Biochemist: What are we starting from?

Structural biologist: The target is the fructose-specific phosphotransferase enzyme IIB component from Collinsella, and the binder is an 83-residue minibinder that initially has no reliable placement on it. All structures and binding effects here are predicted by computation rather than measured.

Biochemist: Here is the target sequence: MAQPKILLTRIDDRFIYGQDVELWNEAVGSNLVLIVNDEIAADSRKWAPMRVAAPEGVWTRFFSVQRTIDIIHTATPRQWILIMVASPADALALVKGGVPITKISIGHMQAGEGKRPITPAVAVSEADVAALKELQELGIELEIRYLPSSDSDPIQLVIQERPQ

And the starting binder: DEALRERLEPAFDEFRWMVNVYKNGGDKESLLDLYEVHKFLKALAAQADPETEAEFERRMDEAFREKLGMSSEEFEALAEAAQ

Modelled complex:
Amino acid sequence: MAQPKILLTRIDDRFIYGQDVELWNEAVGSNLVLIVNDEIAADSRKWAPMRVAAPEGVWTRFFSVQRTIDIIHTATPRQWILIMVASPADALALVKGGVPITKISIGHMQAGEGKRPITPAVAVSEADVAALKELQELGIELEIRYLPSSDSDPIQLVIQERPQ
Amino acid sequence: DEALRERLEPAFDEFRWMVNVYKNGGDKESLLDLYEVHKFLKALAAQADPETEAEFERRMDEAFREKLGMSSEEFEALAEAAQ
């Protein structure tokens, strides 16, 4: 069975509201944005506003993590998928569930108590770091990149092993 | 028409995928999403010549029957009741 064409997975807790999704969709060539989040998937009142914000001419779907795991392998070769998740933990759950993710781009992770700021757009908790380390150990390519035109920041800023 | 068929085939692929998604969960949300794709595909096929329209109507009906055990008409009634 052919694998789904997952062109990129982004960690961005703003999802489609982060103004950059149209640029990313164009840059990777996706025709389907898959918003994977249990809270959003369970609350269809959130879907219409997000579809209004979505790129024109692109299907936008709202799935739970488990639904994504269950159905992703039934995607067709003509579906070119951009996955959006809010957290490293959800990305890890998808990978562990057999979703064939090969590359994750970190775009935005909200600052807050207990989080270490890494870039103006990205702050991480200890749990975030642990999940990202596990993703790296699973062979997933990781980058920090805000816009497609941006230089990527090294993932070592997050997963930092202290220089000895 | 070749240009229209270039749009119809990807839309049919999306439709088939949404049939599988609805079959998986059976929830209202996926039912309504499938209904939206179904309506889009019907409207697009209606712009084609009658033979092409009939082809896509038949292909949609076959997918409903094979995957969901209902006709297109039964599906439409189900989706209308859920709105």

Each design is compared with the incumbent, the best so far. What do W17->F and G25->D do together in the binder's first helix?

Structural biologist: The design is predicted to bind far better and becomes the incumbent. It now has a defined pose. Binder F17 nestles among target L32, F63, I71, A75 and Q79, a mostly hydrophobic patch suited to a phenyl ring, while binder D25 forms a salt bridge with target R67, despite the like charge of target D70 nearby. Both edits carry forward, and neither can take the credit alone.

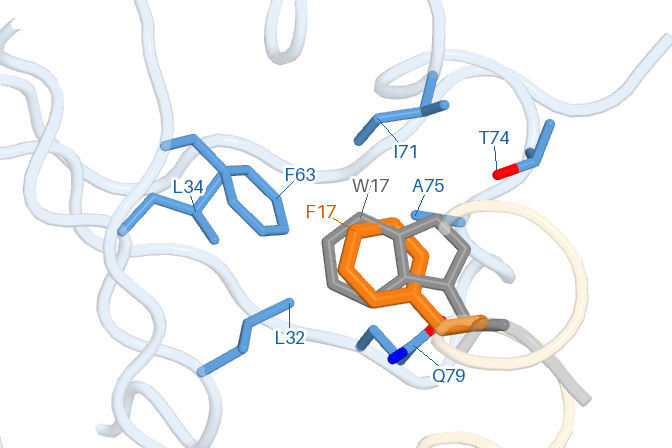
W17->F near target L32, F63 and I71, with the old side chain gray, the new one orange and target residues blue. Dashes in these pictures mark polar contacts in a single prediction; the description keeps to bonds found in a majority of the models.

Biochemist: What about the smaller side chain of F17->V?

Structural biologist: Computed binding goes down sharply. The pose becomes uncertain, probably because a short, branched valine cannot span the patch that the ring covers.

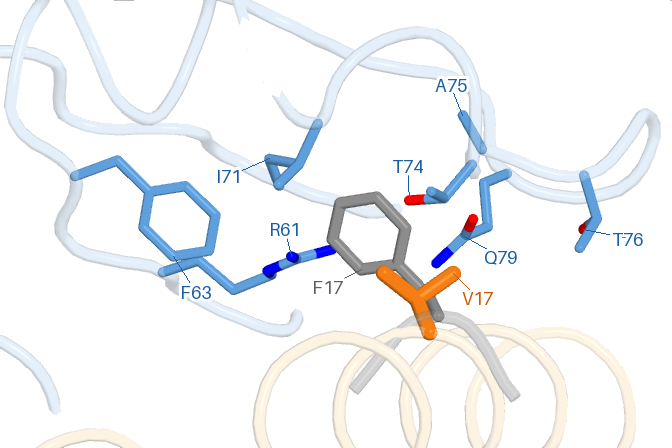
F17->V near target F63, I71 and A75.

Biochemist: And F17->L?

Structural biologist: That is also computed to be strongly unfavorable. Leucine only grazes the patch and misses target F63. Binder N20 and N24 gain hydrogen bonds to target T74 and D70, but binder R7 and F40 both lose target E56. Hydrophobicity alone seems insufficient at position 17.

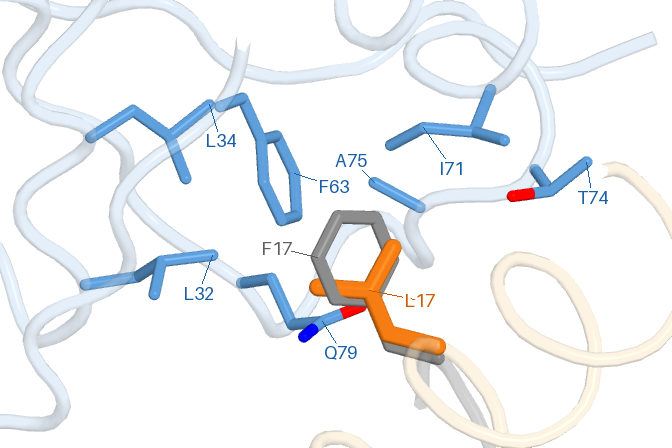
F17->L near target L32, F63 and I71.

Biochemist: Take D27->E in the binder's loop, with E29->Q in its second helix.

Structural biologist: The modelled interaction gets much weaker. D27 has a salt bridge with target R67, which the longer glutamate fails to keep despite its identical charge. Q29 still lies against target S44 and W47, but without the hydrogen bond to S44. At target R67, binder N24 gains a hydrogen bond and binder V21 loses its packing. This design cannot separate the two edits.

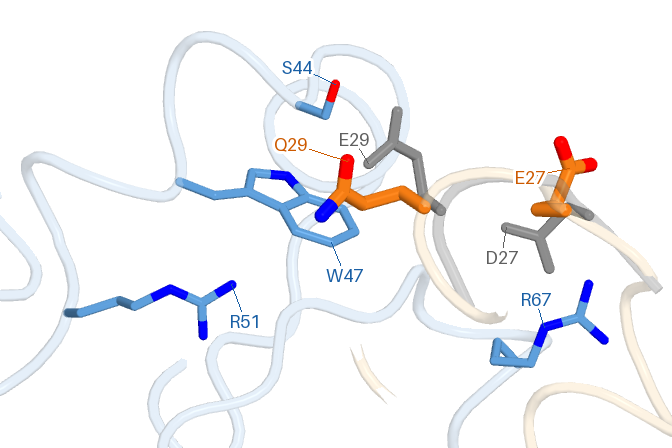
D27->E and E29->Q near target S44, W47 and R67.

Biochemist: What does the charge reversal R7->D do?

Structural biologist: It is predicted to bind far worse. In the incumbent, R7 reaches from the first helix to pair with target E56. Aspartate is short and negative, a poor partner for glutamate, and makes no lasting contact. Binder F40 also comes away from E56.

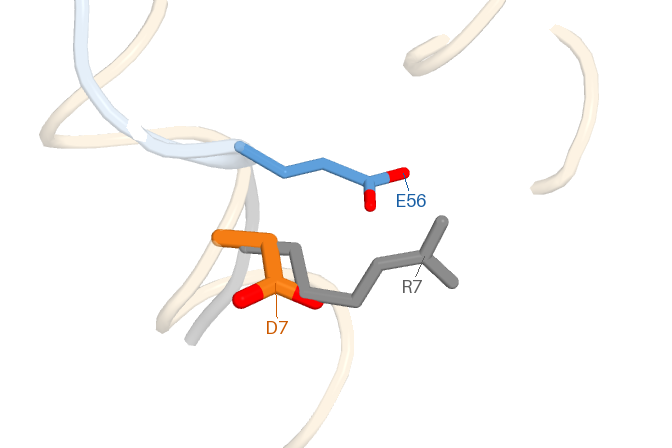
R7->D beside target E56.

Biochemist: How does F17->Y fare?

Structural biologist: Computed binding falls steeply, and no dependable pose remains. The ring is retained, so I infer that the added hydroxyl is too bulky or too polar for the space around target L32, F63 and I71. Together with valine and leucine, this suggests a close match to phenylalanine's shape.

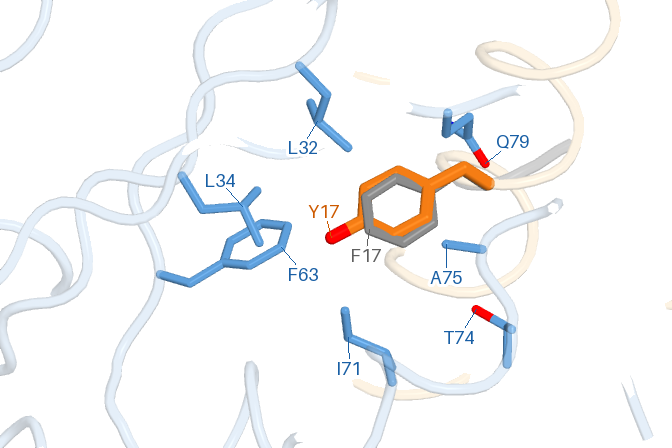
F17->Y overlaid on the incumbent's pose, near target L32, F63 and I71.

Biochemist: What about E14->H, in the first helix?

Structural biologist: The modelled interaction gets stronger, so H14 joins the incumbent. Glutamate rests on target W59, with a salt bridge to target R61 and a hydrogen bond to target Q79. Histidine keeps the W59 contact and hydrogen bonds to R61 instead. Its ring may sit better against tryptophan, though the contacts alone don't explain the gain.

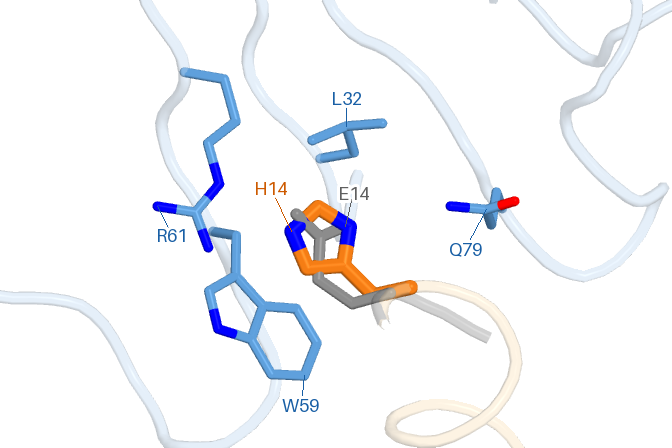
E14->H near target W59, R61 and Q79.

Biochemist: Now H14->I with N24->K, in the same helix?

Structural biologist: The pair is computed to be unfavorable. Isoleucine touches target L32 and W59 but cannot hydrogen bond to R61, and position 24 moves from target I71 to D70. Binder M18 and D33 gain packing on target F63 and W47, but the binder's R7 loses its salt bridge, and its D13 and F17 lose packing on target R78 and Q79, respectively. Either edit could be responsible.

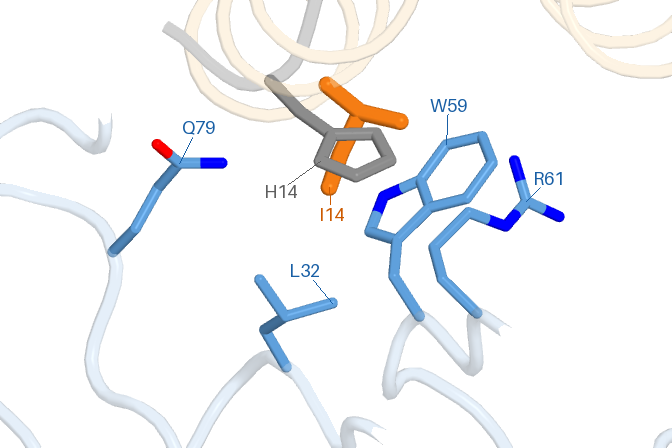
H14->I near target L32, W59 and R61.

Biochemist: What happens with D13->N, which keeps the shape but removes the charge?

Structural biologist: Computed binding drops a long way. D13 lies against a target loop, hydrogen bonding to T76, touching Q79 and forming a salt bridge with R78. With asparagine the binder has no settled position, suggesting that the negative charge helps anchor the first helix.

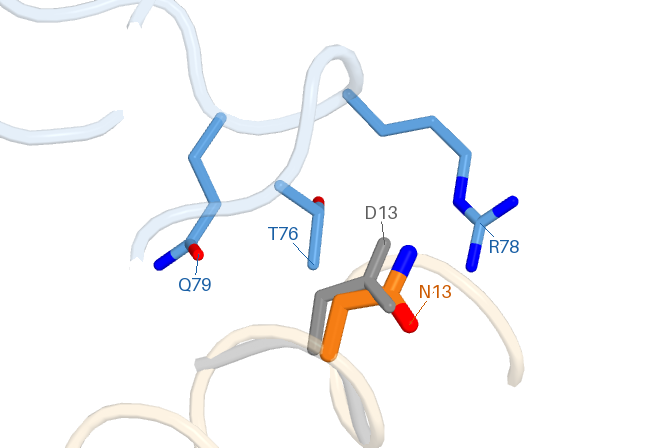
D13->N overlaid on the incumbent's pose, near target T76, R78 and Q79.

Biochemist: And H14->N together with N20->V?

Structural biologist: That design is predicted to bind much worse. It replaces the ring against target W59 and R61 with a smaller amide, and the polar side chain against target T74 with a branched hydrocarbon. The pose is no longer trustworthy, so I cannot say which change matters more.

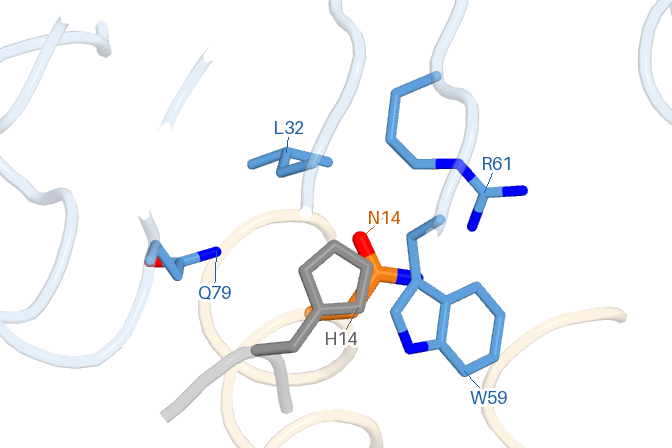
H14->N near target W59 and R61.

Biochemist: What does D33->W do in the second helix?

Structural biologist: It makes the modelled interaction far weaker. D33 forms salt bridges with both target R51 and R61. Tryptophan gives these up and leans on target F63. The binder shifts, its V21 and N24 leave target F63 and I71, and its R7 loses target E56. The two arginines appear to favor a compact acid over a large ring.

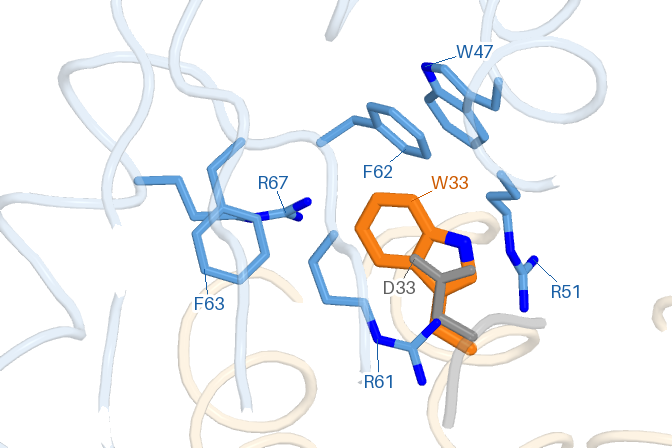
D33->W near target R51, R61 and F63.

Biochemist: And V21->W, in the first helix?

Structural biologist: This is computed to be very unfavorable. Valine fits among target F63, R67 and I71, whereas the tryptophan design cannot be placed with any certainty. There is probably too little room for its double ring.

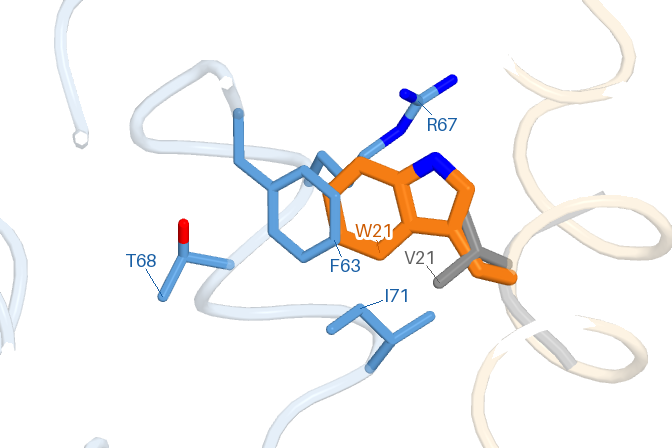
V21->W overlaid on the incumbent's pose, near target F63, R67 and I71.

Biochemist: What about E29->Q on its own?

Structural biologist: Computed binding is essentially unchanged, and the incumbent keeps E29. Both side chains lie against target S44 and W47, so the charge seems dispensable. That points to D27->E as the likelier cause of the earlier paired loss, although that design predates H14.

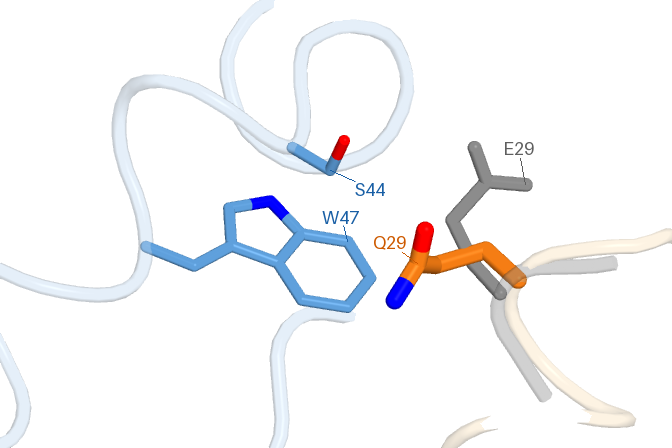
E29->Q beside target S44 and W47.

Biochemist: How about D27->N in the loop, with V37->S in the second helix?

Structural biologist: The design is predicted to bind far worse. Neutral N27 only brushes target R67, with no salt bridge. S37 still touches target W59, though it offers less nonpolar surface than valine. Binder D33 gains a backbone hydrogen bond with target R61, and binder D25 no longer sits near target D70. The lost bridge is a plausible cause, but serine may contribute.

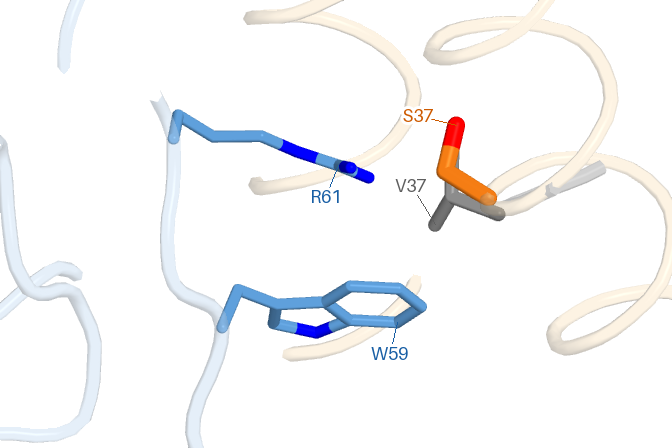
V37->S near target W59 and R61.

Biochemist: And D27->P alone?

Structural biologist: Computed binding goes down heavily. Proline hardly reaches target R67, and binder D25 loses its salt bridge there too, while binder V21 loses its packing. New backbone hydrogen bonds, from binder N24 and D25 to R67 and from binder D33 to target R61, don't compensate. All three replacements at 27 lose the bridge, suggesting that aspartate's charge and length both matter.

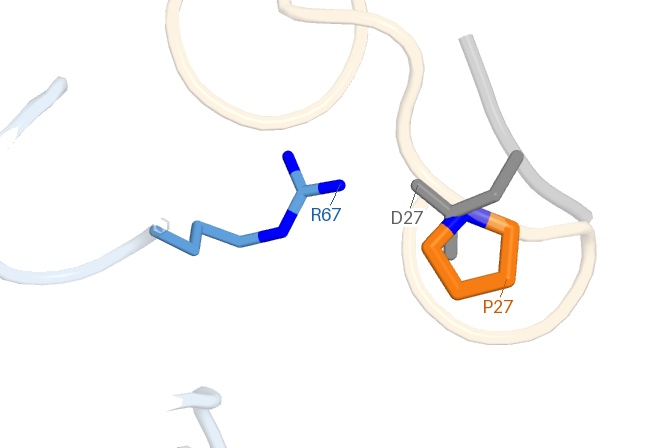
D27->P beside target R67.

Biochemist: What do E29->V and F40->L do in the second helix?

Structural biologist: The modelled interaction weakens greatly. In the incumbent, E29 rests on target S44 and W47, and F40 on target E56 and W59. Shrinking both may remove support at two points along the helix, but the pose is too uncertain to assign the loss.

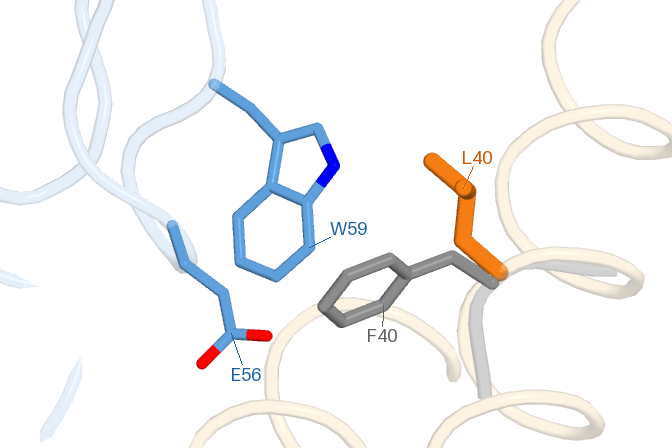
F40->L overlaid on the incumbent's pose, near target E56 and W59.

Biochemist: What if V21->W comes with S30->T?

Structural biologist: The combination is computed to be strongly unfavorable. Binder S30, in the second helix, only skims target R67 in the incumbent, and adding a methyl group there doesn't restore a clear pose. V21->W alone has a similar effect, so we learn little about threonine.

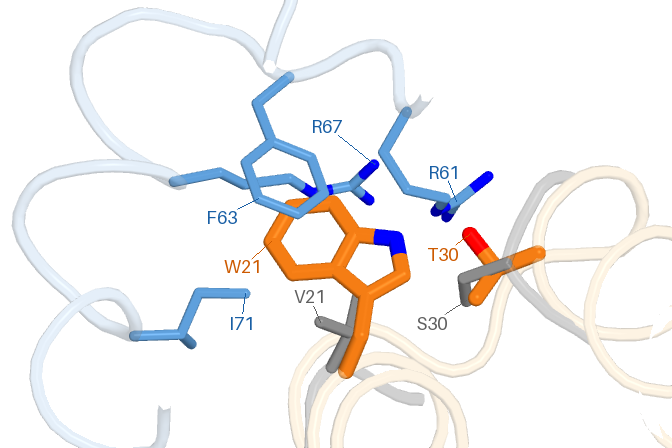
V21->W and S30->T near target F63, R67 and I71.

Biochemist: And P10->V, in the first helix?

Structural biologist: Computed binding goes up, making this the incumbent. Proline has no persistent target contact, and valine only lightly touches target N31 and R78. However, binder E9 gains packing on R78 and binder H14 on target L32, while binder N24 leaves target I71. Removing proline restores a backbone NH and may let the helix seat itself better, so the benefit could be largely indirect.

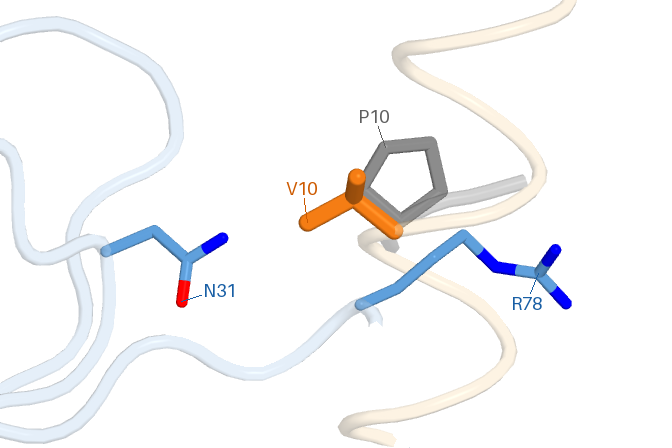
P10->V near target N31 and R78.

Biochemist: Which design is best overall?

Structural biologist: That one, carrying P10->V, E14->H, W17->F and G25->D. It is predicted to bind far better than the start, with a confidently modelled interface.

Its sequence is: DEALRERLEVAFDHFRFMVNVYKNDGDKESLLDLYEVHKFLKALAAQADPETEAEFERRMDEAFREKLGMSSEEFEALAEAAQ

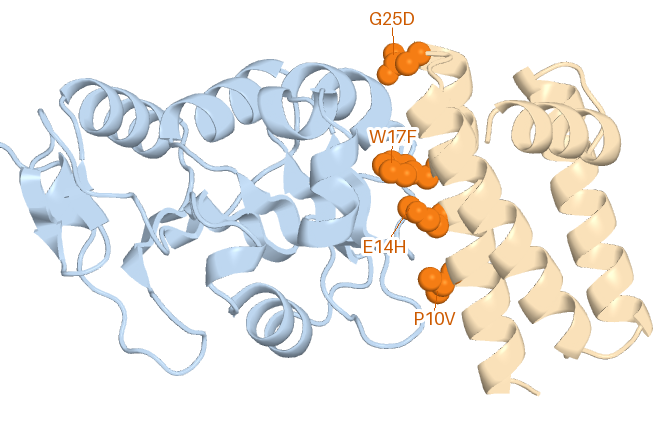
The whole final complex, with the target pale blue, the binder pale orange and side chains that differ from the start as orange spheres.

Biochemist: So what does this target want from a binder?

Structural biologist: The predictions favor a closely fitted hydrophobic center: phenylalanine at binder position 17 against target L32, F63 and I71, with a small valine beside it at 21. Around that, they favor acids facing the target's arginines: binder D13 for R78, D27 for R67, and D33 for R51 and R61. Binder E9, D25 and E36 add salt bridges to the same arginine set, though none is tested alone. The charges run the other way where binder R7 meets target E56.

Histidine is preferred to glutamate at binder position 14, where it joins V37 and F40 against target W59. Valine is preferred to proline at binder position 10, and 29 accepts glutamate or glutamine. The predictions argue against valine, leucine or tyrosine at 17, tryptophan at 21 or 33, reversing the charge at 7, and giving up aspartate at 13 or 27.